# Designing a minibinder for the UPF0102 protein DEF06_01365

The target is the UPF0102 protein DEF06_01365 from Eubacteriales.

Target sequence: MTADGRFETGRRGEAAASERYLRDGYEILERNWRWRRTGEIDLVAYHRARGILVICEVKTRRAEPLARPCEAVNFKKRRRLRTLAQIYLLQSGFQNTADVRFDVAEAILEDDGEITLHLIEDAF

Starting binder sequence: RRRRRRIRRLRRIVVPILRLAIRLGKEVFDDARFSSGDDRFYYFYESILEFLADILFFLRRFR

Predicted complex (target, then binder):
């Protein structure tokens, strides 16, 4: 797979995750939100009625003949996302008012071109 | 009830410190007059942010 193919596959996975959150009543606040050299949050979603802010890590892969467990977000990445989330909260004005939830969305690109999304809410 | 009050008090201390750290980072690392070639200062700064964020994350788990 070329670098362009991996980029496009990743974009499709993030779009699928966004559509899932929109269907579930969330609004999308940020896509690929980057802060300095510290890192990037793939997706920030917010459920206004429930007061839940979601930091979502999107993992995109192609379908495989054998089922594989979704790879866990490692400790260093989890810590990085928590740091980024706190910075986002302070800069966005949510710092004291929203419950924060960290999700992992696994986007599987099927052979027919469709995406199957597996959302792991409150993953860490 | 006593635990919730202590948690709120600790948050009131840590949040302003994190906000200050973010502001200082903007002044230090966004200013073109300061070299971007010394990654050691940025990694130390990042460690401070991570420490403060860890505290805030821990406090949310016990709310």
């Amino acid at each position: 797979m070329t670098a362009d193919g991996r980029f496009e596959t990743g974009r499709r996975g993030e779009a699928a995750a966004s559509e899932r959150y929109l269907r579930d009543g969330y609004e999308i606040l940020e896509r690929n939100w980057r802060w300095r050299r510290t890192g990037e949050i793939d997706l920030v979603a917010y459920h206004r009625a429930r007061g839940i802010l979601v930091i979502c890590e999107v993992k995109t892969r192609r379908a495989e003949p054998l089922a594989r467990p979704c790879e866990a977000v490692n400790f260093k990445k989890r810590r990085r996302l928590r740091t980024l989330a706190q910075i986002y909260l302070l800069q966005s004005g949510f710092q004291n008012t929203a419950d924060v939830r960290f999700d992992v969305a696994e986007a599987i690109l099927e052979d027919d071109g469709e995406i199957t999304l597996h959302l792991i809410e409150d993953a860490f | 009830r006593r635990r919730r009050r202590r948690i709120r008090r600790l948050r009131r201390i840590v949040v302003p410190i994190l906000r200050l750290a973010i502001r200082l980072g903007k002044e230090v690392f966004d200013d073109a007059r300061f070299s971007s070639g010394d990654d050691r200062f940025y990694y130390f700064y990042e460690s401070i942010l991570e420490f403060l964020a860890d505290i805030l994350f821990f406090l949310r788990r016990f709310r």

Every structure and outcome here is a model's prediction of the interface, and none is a laboratory measurement.

## The binder's loop and flanking helices

What does S35→D do in the binder's loop? It is predicted to be harmless, with little change. Neither serine nor aspartate makes steady contact with the target, so the added charge has no evident partner. The starting design remains the template, the best design so far.

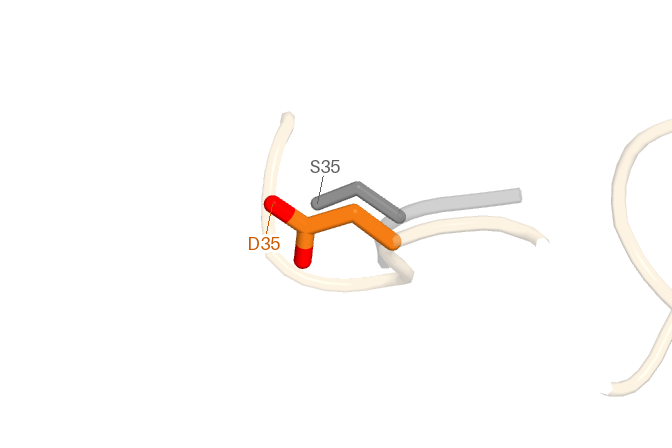
Binder S35→D has no target residue near enough to draw; close-ups show old side chains in gray, new ones in orange and target residues in blue. Here and below, any dashes link polar atoms that lie close in one sampled model; the discussion ignores those that don't recur across predictions.

What if S35→D comes with L18→F, A32→E and Y42→W? The set is predicted to be helpful, and all four enter the template. On the first helix, F18 extends leucine's contact with target L90 to Q86 and I87. On the second, W42 trades tyrosine's hydrogen bonds to target R37 and T38 for a broad fit against W35, R36 and R37. Binder F57 also gains contacts, while loop residues E32 and D35 have no steady partners. The larger rings plausibly bury more surface, though neither is tested alone.

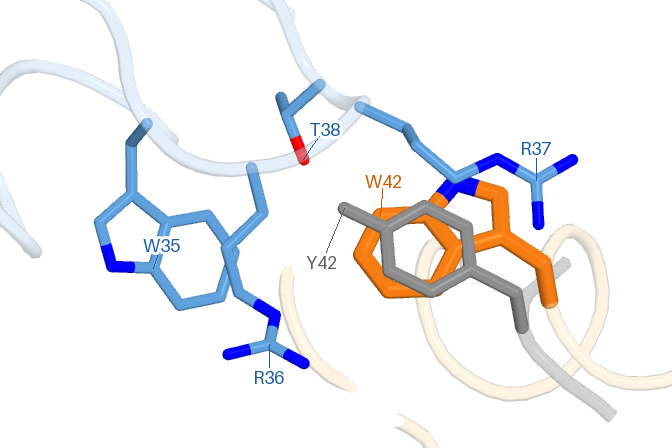
Binder Y42→W beside target W35, R36, R37 and T38.

## Around the target's W35 and R36

How do F29→Y and F51→Q fare together? The prediction is that they are very harmful, so the template stands. Y29, on the first helix, leans more closely on target R36, while position 51, on the second, only grazes target R79 either way. However, binder W42 loses target R36, and binder L49 loses target W35. Both substitutions add polarity, which might disturb the packing between the binder's helices.

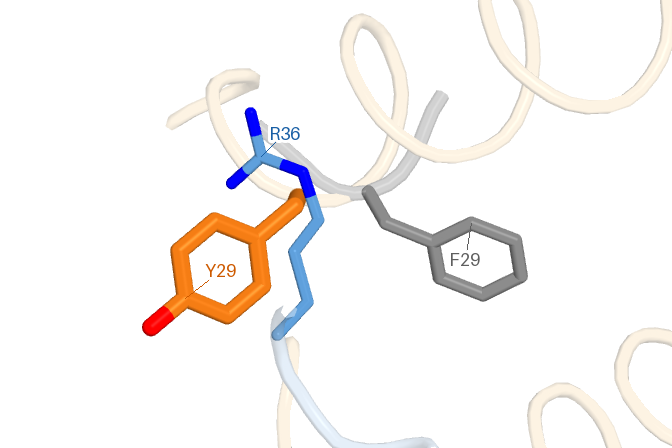
Binder F29→Y beside target R36.

What about pairing F29→Y with D54→H? This pair is predicted to be very harmful and is dropped. The binder cannot be placed reliably, so its new contacts are unknown. Histidine removes the negative charge with which D54, on the second helix, forms a salt bridge to target R79. That is a plausible cost, but F29→Y could also be responsible.

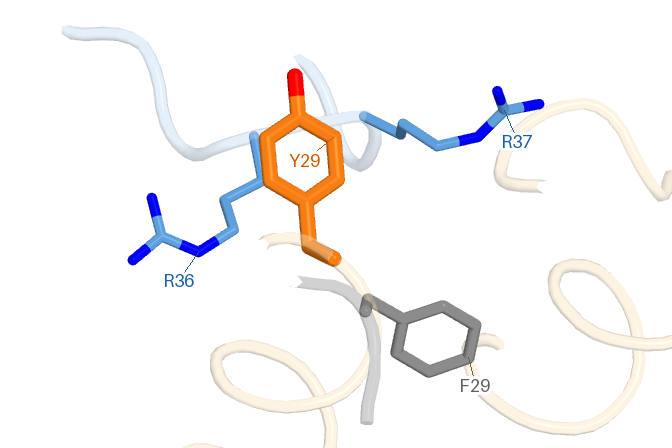
Binder F29→Y with target R36 and R37.

What follows from K26→W on the first helix? It is predicted to be harmful, and K26 stays. Lysine just brushes target R36, and tryptophan makes only glancing contact with target W35, R36 and Q91. The ring seems to find no snug site, although these contacts do not explain the decline.

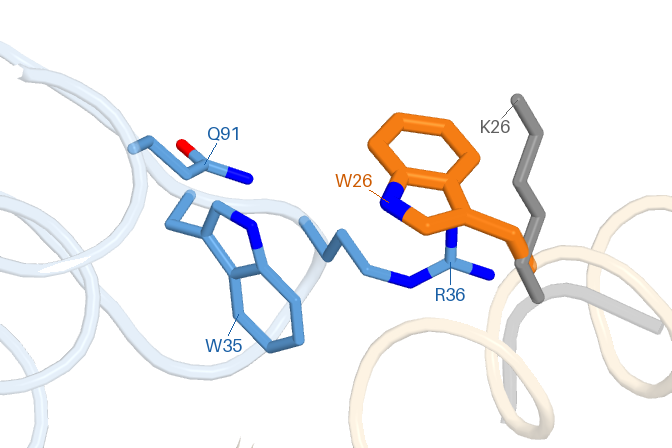
Binder K26→W near target W35, R36 and Q91.

How does the template respond to F29→M, Y45→W, E46→D and R60→E? The combination is predicted to be severely harmful and is discarded. No dependable arrangement emerges. On the second helix, shortening E46 may break its hydrogen bond to target T38, and reversing R60's charge may repel target D99. F29 and Y45 only skim target R36 and W35, respectively, and the blame cannot be divided.

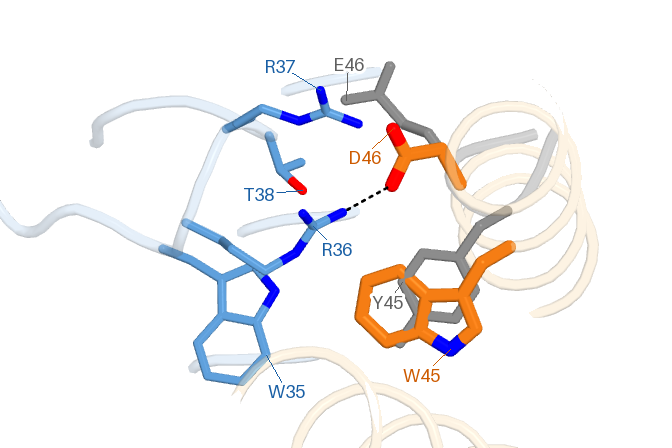
Binder E46→D and Y45→W near target W35, R36, R37 and T38.

What happens with F18→I, F29→I, D30→L and L49→K? Together they are predicted to be very harmful, and none is kept. The binder's placement is again uncertain. The set removes the ring lying on target Q86, I87 and L90, along with the acid paired with target R36. It also puts a charge where L49 offers target W35 a nonpolar surface. Any of these, or the change at 29, could matter.

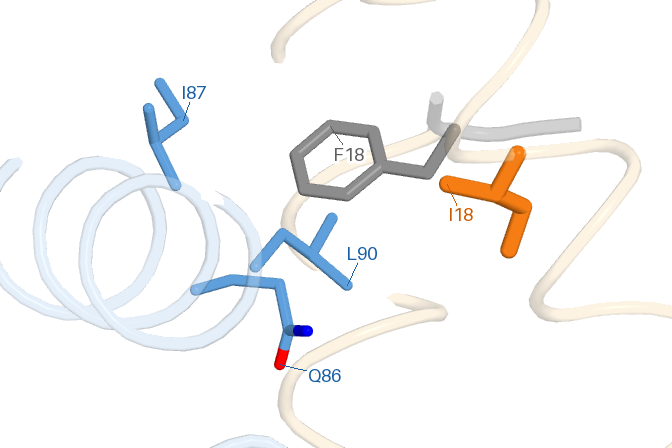
Binder F18→I, overlaid on the template's pose, with target Q86, I87 and L90.

## The helices facing the target's R79 to L90

What comes of P16→S in the first helix? This substitution is predicted to be helpful and joins the template. Neither residue touches the target steadily. Proline lacks the backbone NH needed for helical hydrogen bonding, so serine may allow a more regular helix. Elsewhere, binder D54 gains a salt bridge to target R82, while binder A53 loses contact with target Q86.

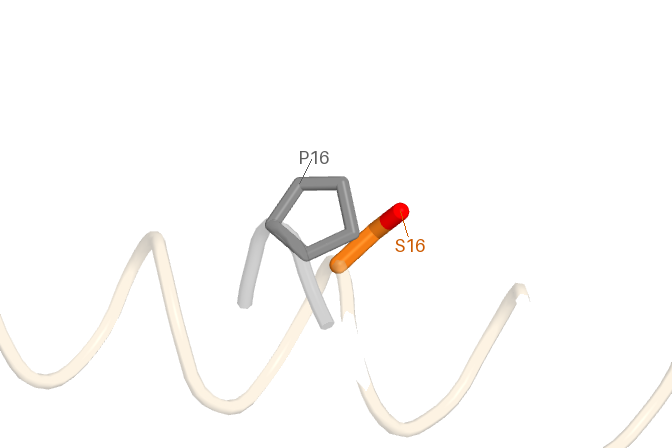
Binder P16→S, with no target residue close enough to show.

What is the effect of F57→L in the second helix? It is predicted to be harmful, so phenylalanine stays. The ring spans target R82, A85, Q86, V100 and F102, whereas leucine reaches only R82 and F102. Binder D54 also loses its bridge to R82. Leucine appears too small to fill this largely nonpolar site between the target's helix and strand.

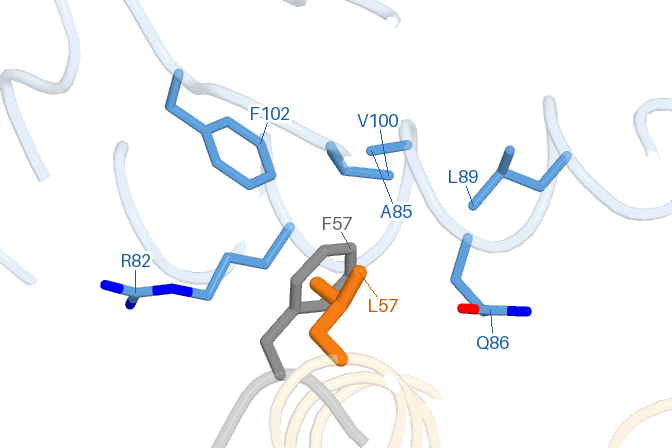
Binder F57→L among target R82, A85, Q86, L89, V100 and F102.

How do E50→N and A53→V perform on the same helix? The pair is predicted to be harmful and is left behind. N50 rests against target R79 instead of T83, and valine widens alanine's contact with target T83 to include R82 and Q86. Farther away, binder D39 loses its salt bridge to target R37, and W42 slips off target W35 and R36. Extra bulk or lost charge may shift the helix, and new contacts, including binder R11's with target N96, do not appear to compensate.

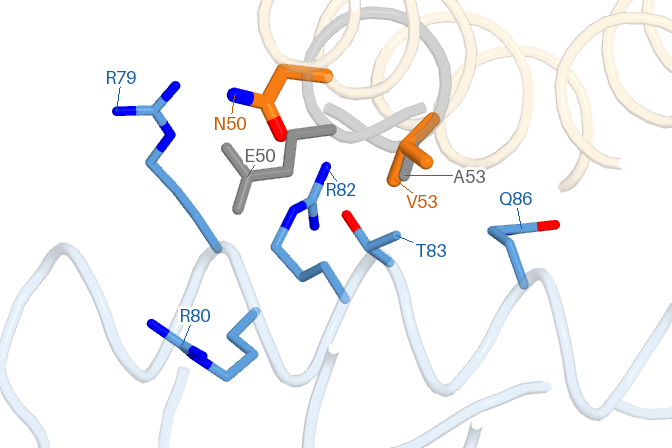
Binder A53→V and E50→N facing target R79, R80, R82, T83 and Q86.

## Along the target's W35 to T38

What does D30→P do at the end of the first helix? It is predicted to be harmless, with no real gain, and the template keeps D30. The salt bridge to target R36 gives way to a faint touch, but binder F29 gains a backbone hydrogen bond to R36. That may offset the loss, and the bridge itself looks dispensable.

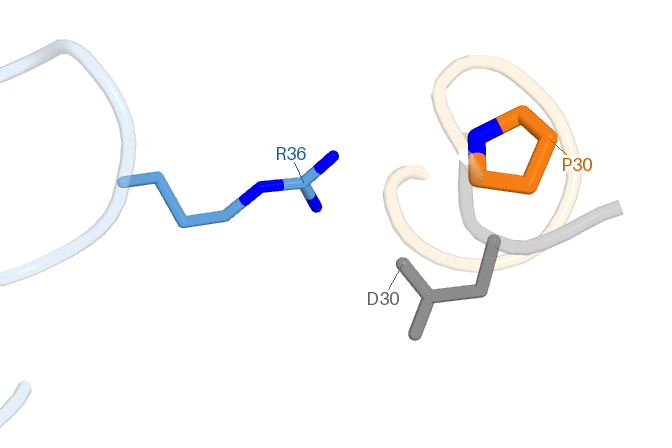
Binder D30→P beside target R36.

And D39→N together with R63→Q? The predicted effect is neutral, and the template is unchanged. On the second helix, N39 replaces the salt bridge to target R37 with a hydrogen bond. At the binder's tail, Q63 gives up the bridge to target D99 and scarcely reaches it. These charge pairs may contribute little because water competes for them at the interface's edges.

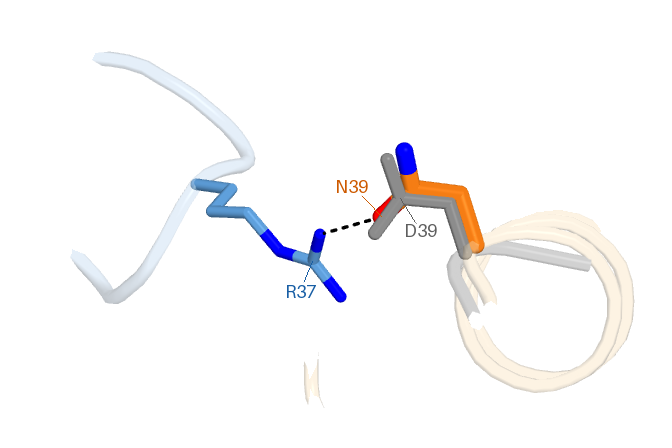
Binder D39→N beside target R37.

Where do I22→L and E27→R, both on the first helix, lead? They are predicted to be helpful, and both pass into the template. Leucine sits against target W35 as isoleucine does, and position 27 has no steady target contact before or after. The contacts leave the gain unexplained. Both new residues are good helix formers, which may play a part.

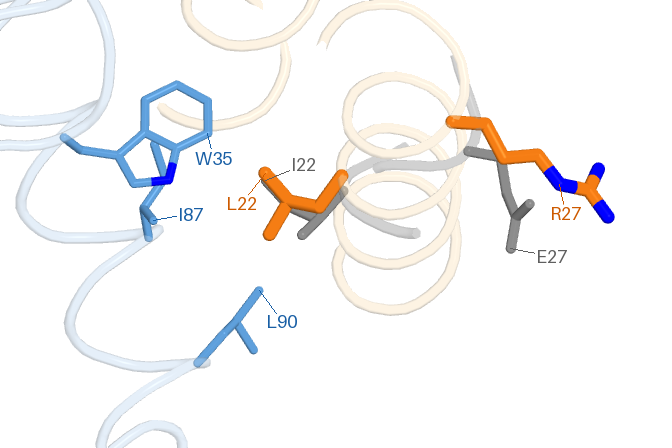
Binder I22→L and E27→R, shown with target W35, I87 and L90.

## Across both binder helices

How does F57→L fare in this template? Once more it is predicted to be harmful, and F57 is retained. Leucine now holds only target R82, losing A85, Q86, V100 and F102. Binder A53 picks up target Q86 and binder R60 picks up V100, apparently without making up the difference. The same result in two backgrounds supports a preference for the larger ring.

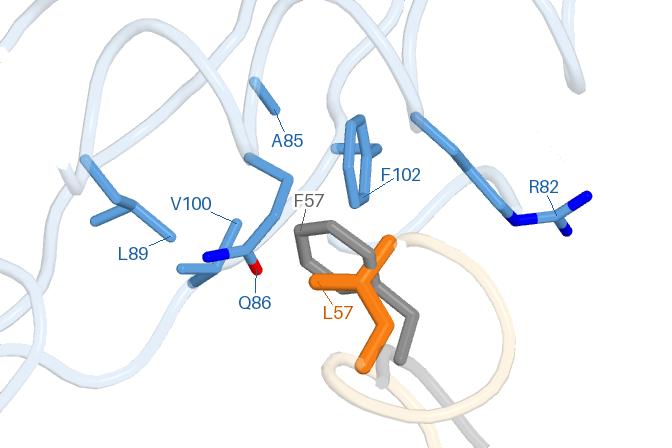
Binder F57→L with target R82, A85, Q86, L89, V100 and F102.

What about F18→Q with W42→Y? This combination is predicted to be harmful and is not adopted. Q18 hydrogen-bonds to target Q86 and still touches L90, but loses I87. Y42 recovers its hydrogen bonds to target R37 and T38 while losing W35. Binder D54's bridge to target R82 also goes. Nonpolar coverage seems worth more here than added hydrogen bonds, though the two substitutions cannot be separated.

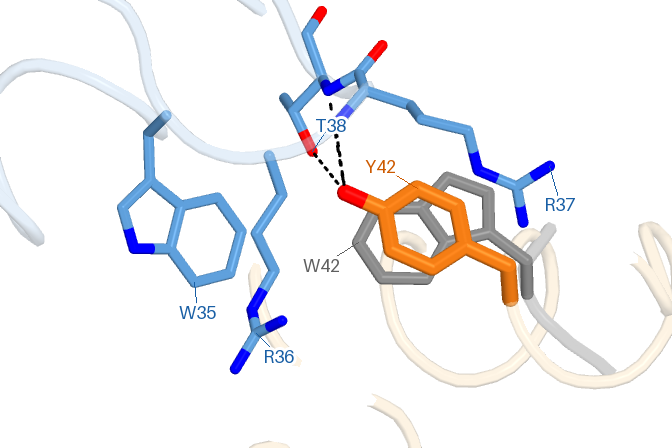
Binder W42→Y beside target W35, R36, R37 and T38.

What does R6→I bring near the start of the first helix? It is predicted to be harmless but of no benefit, so R6 stays. Neither side chain engages the target steadily, which probably explains why swapping a charged residue for a nonpolar one matters so little.

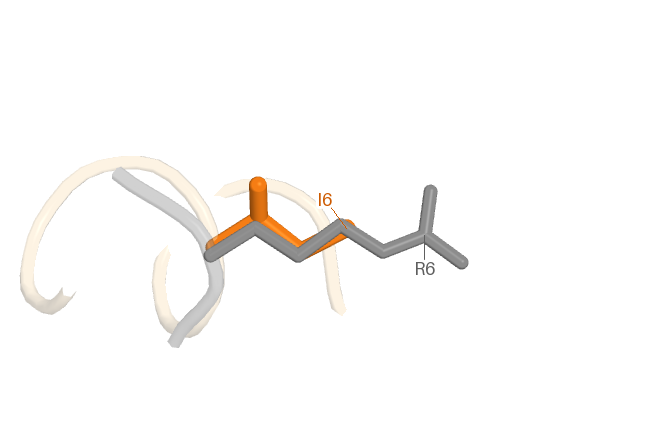
Binder R6→I, with no target residue within drawing range.

What results from L22→R, D54→Y, L56→R and F57→I? The group is predicted to be highly harmful and is set aside. The model finds no convincing placement. Arginines replace the leucines that meet target W35 and Q86, adding positive charge near an arginine-rich surface. Tyrosine removes the acid bridging target R79 and R82, and isoleucine shrinks the side chain facing target V100 and F102. Each is a plausible contributor.

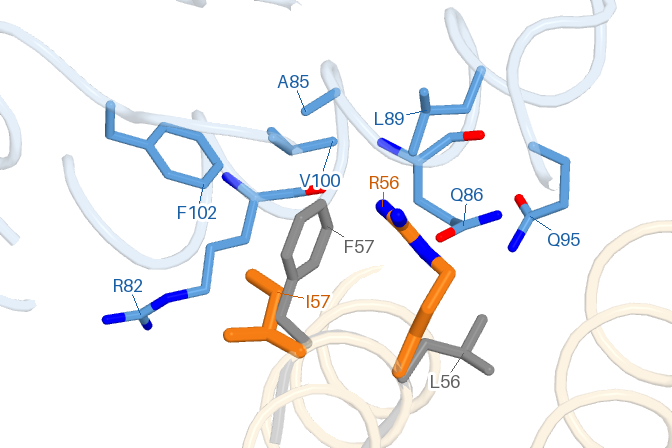
Binder F57→I and L56→R, overlaid on the template's pose, with target R82, A85, Q86, L89, Q95, V100 and F102.

How do D39→H and A53→P turn out? They are predicted to be very harmful, and the template holds. No trustworthy complex is obtained. Proline may kink the second helix just where A53 meets target T83. Histidine removes the salt bridge to target R37, but the tolerated D39→N does too, making proline the likelier, though unproven, cause.

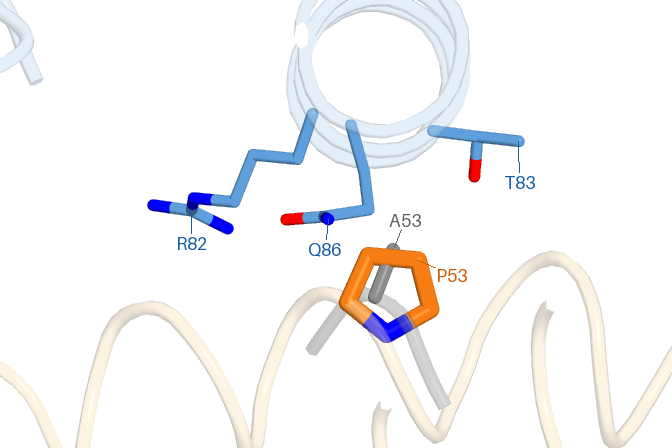
Binder A53→P opposite target R82, T83 and Q86.

What changes with F62→L at the end of the second helix? It is predicted to be harmless, making little difference, and F62 remains. Neither residue has a steady target partner. Binder A53 gains contact with target R82, to no evident advantage.

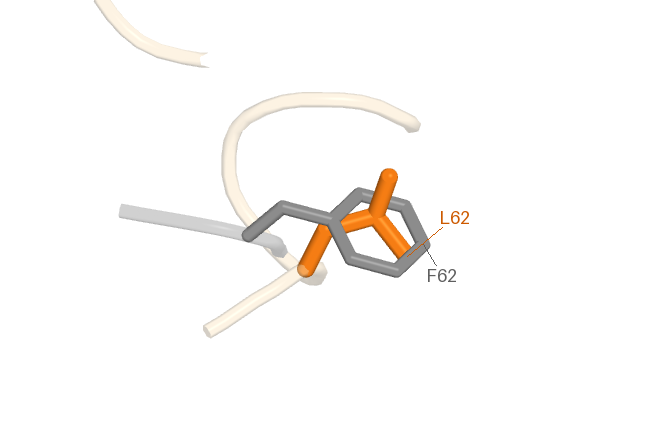
Binder F62→L, with no target residue nearby to draw.

## The whole interface

The best design is the template from the I22→L and E27→R round, and it also carries P16→S, L18→F, A32→E, S35→D and Y42→W. It is predicted to be much better than the start, with a confidently modelled interface.

Final binder sequence: RRRRRRIRRLRRIVVSIFRLALRLGKRVFDDERFDSGDDRFWYFYESILEFLADILFFLRRFR

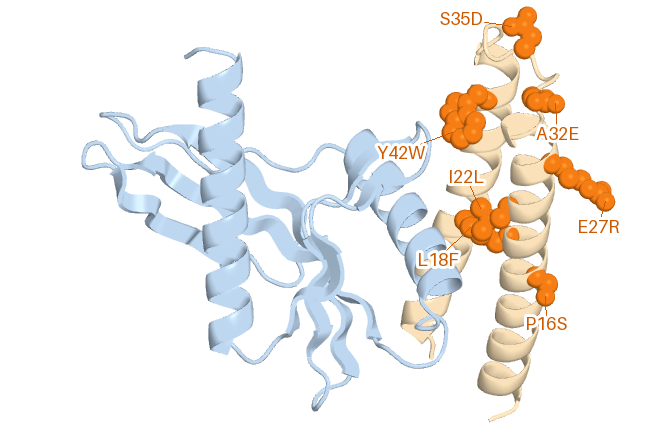
The final complex, with the target pale blue, the binder pale orange and side chains that differ from the start as orange spheres.

What does this target want from a binder? The predictions favor broad aromatic contacts. The clearest case is binder F57, which fills the site around target A85, V100 and F102 better than leucine. F18 against target Q86, I87 and L90, and W42 against target W35, R36 and R37, are also favored, although they are only tested in combinations. The best design covers target W35 with L22 and L49, and keeps a small A53 against target T83.

The predictions also lean toward acids at binder 50 and 54, facing target R79 and R82, and toward keeping E46 beside target T38. The salt bridges from binder 30, 39 and 63 look replaceable, and positions 6, 35 and 62 tolerate the substitutions tried.

They argue against proline in the middle of either helix, charges in place of the contacting leucines, and tryptophan at 26. Keeping F29 is prudent, since every variant that replaces it is predicted to be much worse, although each carries other substitutions too.